Designing a minibinder against phosphoribosylanthranilate isomerase

How can a small helical protein grip a surface made mostly of loops, where exposed aromatic rings lie among arginines, amides and backbone groups? The rings offer greasy surface to cover, while polar groups need new partners if they lose their water. This is the problem posed by a site on phosphoribosylanthranilate isomerase from Bacteriovoracales.

The target's sequence is: MRFVLEGIYDKRGFKFANEMAKGAYGFDFRPRSFNFIQGYVIEELLKESLLKLEDIIELHFENDAPFVVDSIIEQVAKIHPNIRINYGTSGLHTKEELERSGKPFSIIFDISDSQVYEKIQSHLCQSVVFLYDDIHQMAQQGQLNSFIVNFYTKVMSSKNEKFELGMKLNWDSNLSIGIIEQLDPDYIKFEISSQVERCYRNIDVPKLSEYFGATIKALAI

The starting binder, 65 residues forming two helices joined by a loop, is: SDEEEIEELEEELEALEEILIELRERIAEVASDADGNREEYDNILEHYDAVLDRFDEVFEEKEAA

All structures and outcomes here are computed predictions, not laboratory measurements. Each candidate makes a few replacements in the template, the best design so far, and is compared with it.

The first candidate has alanine in place of Ser32, glutamine in place of His47 and glutamine in place of Asp56. Ser32 rests against target Asn63, Asp56 grazes target Asn202, and His47 has no steady contact. Is there any binding benefit? The prediction is no benefit and no harm, so the template stays. The binder settles differently, with Ala32 on target Tyr200 and Gln56 near target Ala65 and Pro66, so these positions are not being judged in their original surroundings.

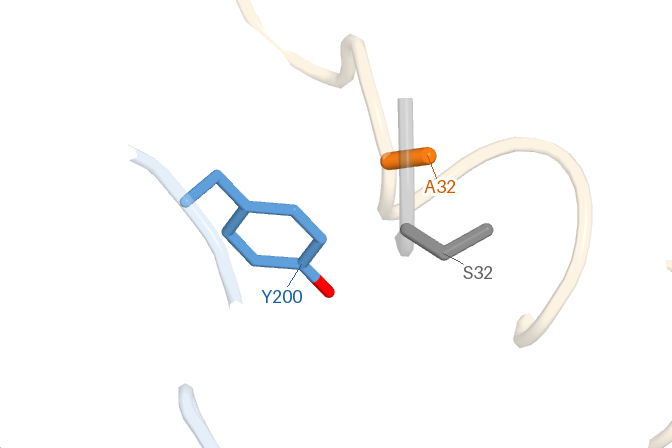
Alanine in place of Ser32 beside target Tyr200, with the old binder laid onto the new pose; in close-ups, old side chains are gray, new ones orange and target residues blue. Each close-up shows one of several predicted models, with close polar atoms joined by dashes; the description keeps to bonds found in a majority of the models.

Take lysine in place of Arg24, glutamate in place of Asp49 and tyrosine in place of Phe59. On the first helix, Arg24 lies against target Pro31, Phe34 and Phe36 and hydrogen-bonds to target Tyr200 and the Ser33 backbone. On the second, Asp49 hydrogen-bonds to target Gln38 and Tyr40, while Phe59 covers target Arg198, Cys199 and Asn202. How does this candidate compare? It is predicted to bind far worse, with no reliable placement. Lysine keeps the charge but lacks arginine's flat, multiply hydrogen-bonding tip, which may be part of the cause.

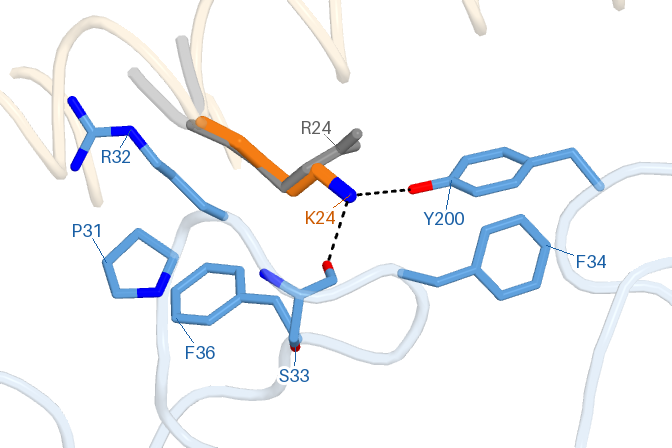
Lysine in place of Arg24, with target Pro31, Phe34, Phe36 and Tyr200.

True or false: glutamine in place of Arg24, with isoleucine in place of Arg38, which leans on target Phe67, would favor binding? False; predicted binding suffers greatly, and no dependable pose emerges. Both arginines lie against aromatic rings, which shorter, uncharged side chains may cover less well.

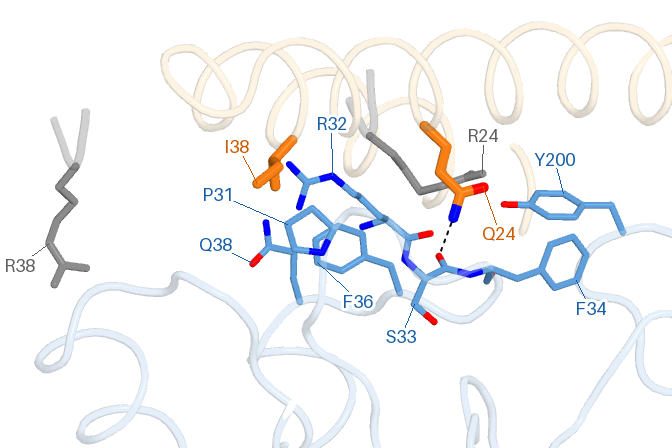
Glutamine in place of Arg24 and isoleucine in place of Arg38, with target Pro31, Phe34, Phe36 and Tyr200.

Now consider threonine in place of Ile21, glutamate in place of Asp33 and phenylalanine in place of Tyr41. Ile21 brushes target Phe34, the loop residue Asp33 brushes target Ala65 and Phe67, and Tyr41 sits on target Phe67 and Val68. Does binding gain anything? No, the set is a large predicted liability, leaving the binder's position uncertain. The old contacts do not explain so great a loss.

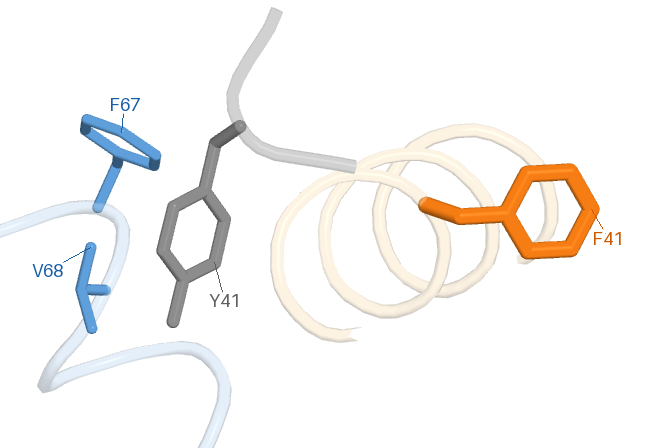
Phenylalanine in place of Tyr41, laid onto the template's pose, with target Phe67 and Val68.

Another candidate has aspartate in place of Ile27, which nestles against target Pro31 and Phe36, and tryptophan in place of Phe59, on the target's Cys199 loop. How does it fare? Modelled binding is much worse, with no convincing arrangement. Burying a charge against nonpolar rings is probably costly, though the bulkier tryptophan could also contribute.

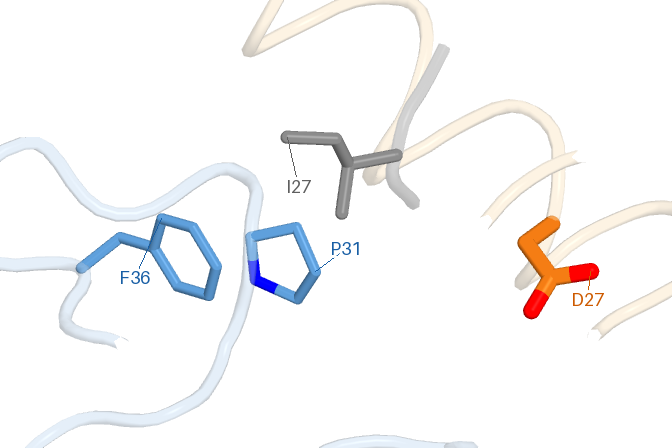
Aspartate in place of Ile27, laid onto the template's pose, with target Pro31 and Phe36.

Suppose we put aspartate in place of Glu25, lysine in place of Ala28 and leucine in place of Asp33. Glu25 forms a salt bridge with target Arg32, Ala28 fits against target Pro31 and Arg32, and Asp33 lies at the edge. Is it true that this favors binding? It is false: the predicted loss is large and the pose unresolved. Aspartate may fall short of the arginine, while lysine could crowd and repel it.

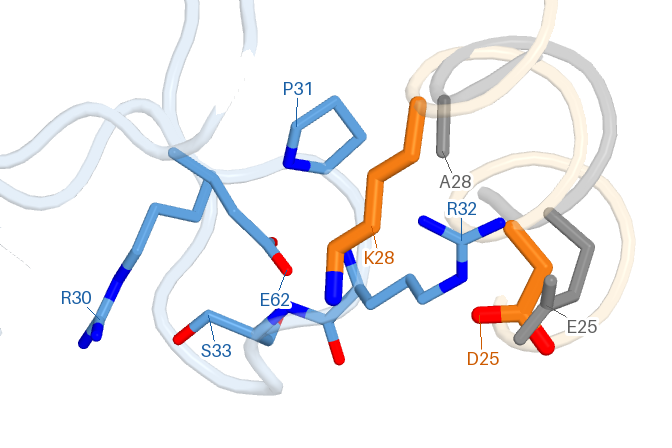
Lysine in place of Ala28 and aspartate in place of Glu25, laid onto the template's pose, with target Pro31 and Arg32.

Next come proline in place of Gly36, glutamine in place of Asp42 and alanine in place of Asp49. Gly36 skims target Phe67, Asp42 has no steady partner, and Asp49 bonds to target Gln38 and Tyr40. Any benefit? Neither benefit nor harm is predicted, and the template stands. Pro36 now lies on target Phe67 and Ala49 on target Tyr40, perhaps offsetting the lost hydrogen bonds and some lost packing elsewhere.

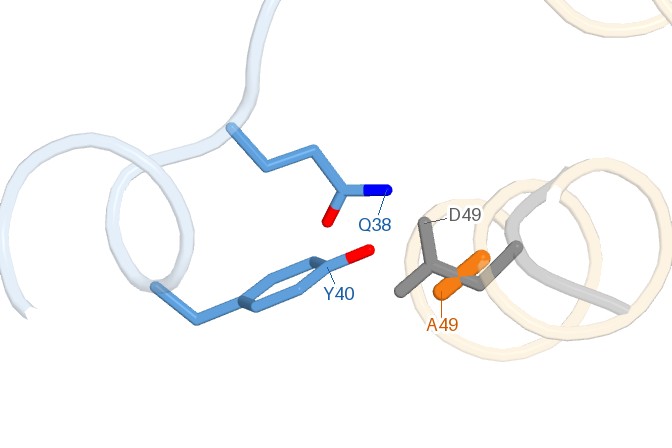
Alanine in place of Asp49, with target Gln38 and Tyr40.

What follows from glycine in place of Glu25, phenylalanine in place of Arg38 and tryptophan in place of Tyr41, where the old residues meet target Arg32, Phe67 and Val68? The candidate is expected to bind worse than the template. The salt bridge is gone, and both new rings meet target Phe34 and Tyr200 instead. Their new packing apparently does not repay what is lost.

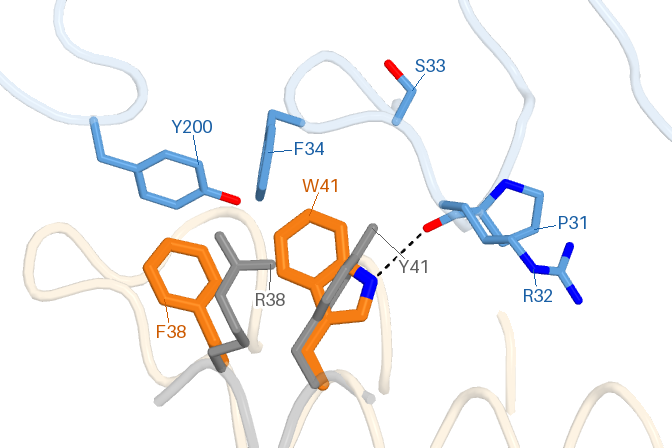
Tryptophan in place of Tyr41 and phenylalanine in place of Arg38, with target Phe34 and Tyr200 and the old binder laid onto the new pose.

Try proline in place of Ala34, histidine in place of Phe55 and glutamine in place of Asp56. Ala34 grazes target Ala65, Phe55 covers target Cys199 and Tyr200, and Asp56 hardly reaches target Asn202. True or false: these favor binding? True, by prediction, and this becomes the template. His55 keeps a ring on target Tyr200, and the longer Gln56 hydrogen-bonds to target Asn202. Pro34 adds no contact but may stiffen the loop. The credit cannot be divided among them.

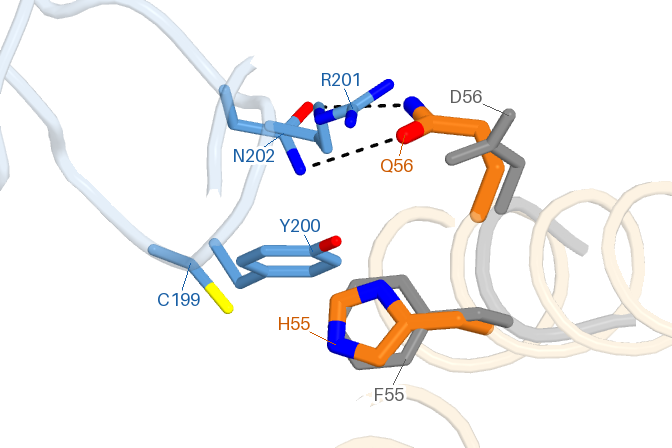
Histidine in place of Phe55 and glutamine in place of Asp56, with target Cys199, Tyr200 and Asn202.

Is anything gained from lysine in place of Arg38 and tryptophan in place of Tyr41, the pair resting on target Phe67? No, they are a predicted liability. The binder shifts, Lys38 finds no steady partner and Trp41 meets target Phe34. Tryptophan has again left the Phe67 patch, suggesting a poor fit there, although position 38 changes both times.

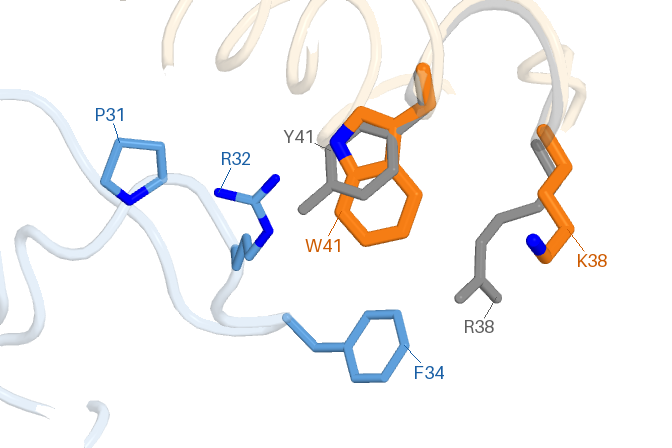
Tryptophan in place of Tyr41 and lysine in place of Arg38, with target Phe34 and the old binder laid onto the new pose.

In the binder's loop, Pro34 and Gly36 only skim target Ala65 and Phe67. With alanine in place of each, how does binding compare? It is computed to be far worse, without a trustworthy pose. Such light contacts do not explain this. Loop shape might, though the starting design has Ala34 and an earlier candidate tolerates Pro36.

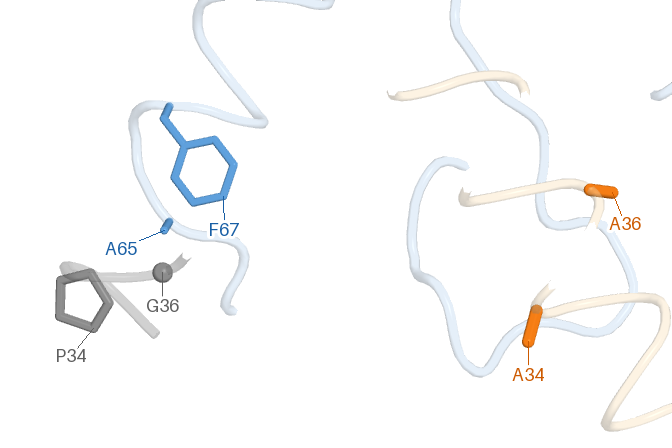
Alanine in place of Pro34 and Gly36, laid onto the template's pose, with target Ala65 and Phe67.

Consider valine in place of Arg24, asparagine in place of Ala31 and histidine in place of Ser32. Arg24 bridges target Pro31, Phe36 and Tyr200, Ala31 makes a backbone-to-backbone hydrogen bond with target Ala65, and Ser32 touches target Asn63. Is it true that binding would profit? False; the prediction is far poorer, with no clear placement. Valine cannot supply arginine's side-chain hydrogen bonds, and asparagine may crowd the close backbone approach.

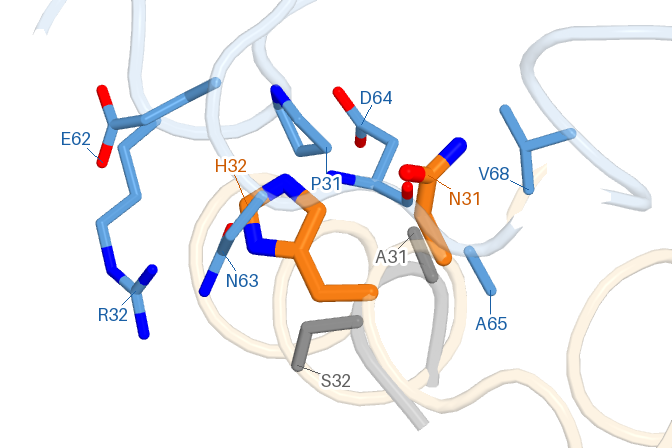
Asparagine in place of Ala31 and histidine in place of Ser32, laid onto the template's pose, with target Asn63 and Ala65.

Along the second helix, put valine in place of Leu45, methionine in place of His55 and methionine in place of Phe59. Leu45 touches target Phe36 and Gln38, and the two rings cover the target's Arg198 to Asn202 loop. Any benefit here? None; the predicted cost is large. Val45 loses target Phe36, Met55 still meets target Tyr200, and Met59 keeps only target Cys199. The binder's Gln56 hydrogen bond and its Glu63 salt bridge to target Arg198 also vanish, as does Arg24's bond to the target backbone. Sparser packing plausibly loosens these polar contacts.

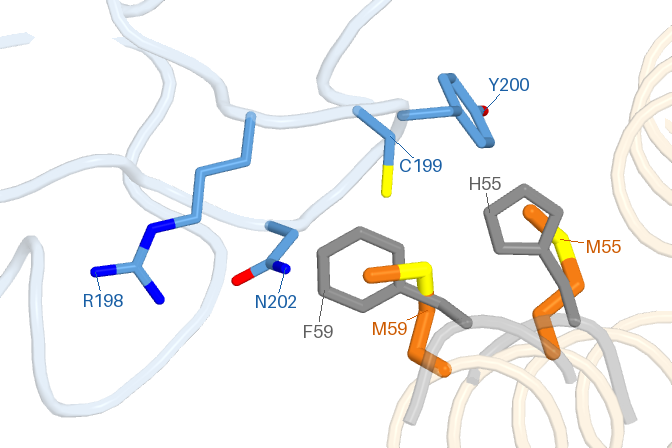
Methionine in place of Phe59 and His55, with target Arg198, Cys199, Tyr200 and Asn202.

How does the binder compare with lysine in place of Ile21, which now lacks a steady contact, and tyrosine in place of Asp33, which brushes target Ala65 and Phe67? It is predicted to bind much worse. The pose changes, with Lys21 on target Phe67 and Tyr33 making no lasting contact. Every candidate altering Asp33 has fared badly, hinting at a structural role, but none alters it alone.

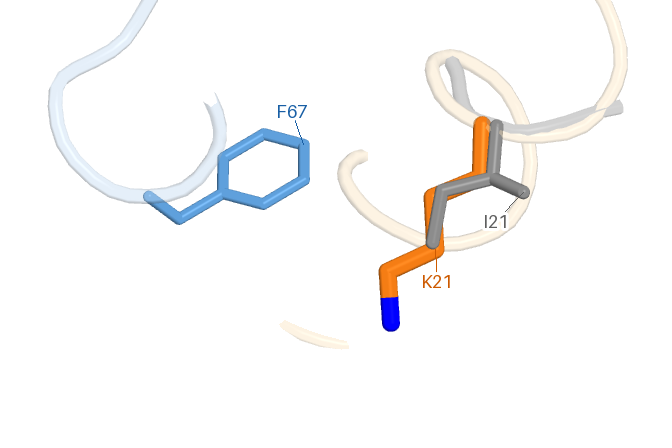
Lysine in place of Ile21, with target Phe67 and the old binder laid onto the new pose.

True or false: tyrosine in place of Ser32, beside target Asn63, and glutamine in place of the noncontacting His47 would favor binding? True in the prediction, and both are carried forward. Tyr32 spreads across target Pro31, Arg32, Glu62, Asn63 and Asp64, while Arg24 gains a hydrogen bond to the target's Pro31 backbone. Gln47 still has no steady partner, so the ring's broader coverage is the likelier explanation.

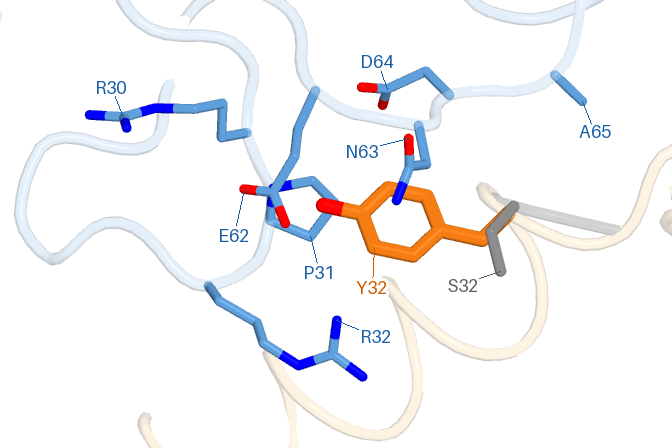
Tyrosine in place of Ser32, with target Pro31, Arg32, Glu62, Asn63 and Asp64.

Now take alanine in place of Tyr32, glutamate in place of Tyr48 and alanine in place of Asp49. Tyr32 has the contacts just described. Tyr48 lies on target Phe36 and hydrogen-bonds to target Tyr200 and Arg201, while Asp49 bonds to target Gln38 and Tyr40. Is there a benefit? Yes, a predicted one, making this the template. Glu48 stays on target Phe36 and hydrogen-bonds to target Gln38, as does the binder's Leu45 backbone, and Ala49 rests on target Tyr40. Moving the acid may suit Gln38 better. Yet Ala32 makes only glancing contact, Leu20 leaves target Tyr200, and Arg24 loses its bonds to the target backbone and nears the like-charged target Arg201, so contacts explain the gain only partly.

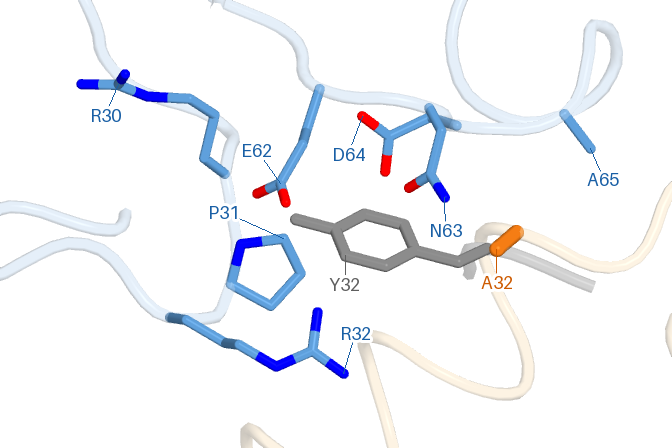
Alanine in place of Tyr32, with target Asn63, Asp64 and Ala65.

That candidate is the best overall, with a confidently modelled interface and far better predicted binding than the start. It carries Ala32, Pro34, Gln47, Glu48, Ala49, His55 and Gln56.

Its sequence is: SDEEEIEELEEELEALEEILIELRERIAEVAADPDGNREEYDNILEQEAAVLDRHQEVFEEKEAA

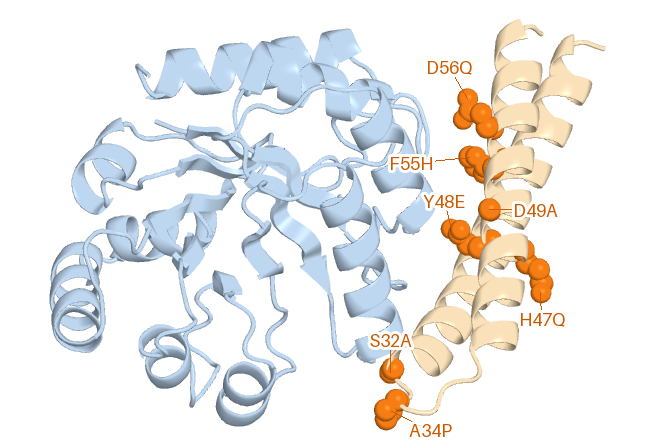
The whole final complex, with the target pale blue, the binder pale orange and side chains that differ from the start as orange spheres.

What, then, does this target want? On the first helix, the predictions favor arginine at 24 among target Pro31, Phe36 and Tyr200, nonpolar Ile27 beside it, Glu25 paired with target Arg32, and small residues at 28 and 31. Position 32 accepts alanine or tyrosine.

On the second helix, they favor Arg38 and Tyr41 on target Phe67, Leu45 and Glu48 at target Gln38, and Ala49 on target Tyr40. The target's Arg198 to Asn202 loop suits rings at 55 and 59, an amide at 56 and an acid at 63.

They discourage replacing Arg24 or Phe59, even with similar residues, putting charge at 27 or 28, using tryptophan at 41, and disturbing Asp33 or casually remodelling its loop. Because the replacements always come in groups, each preference remains an inference.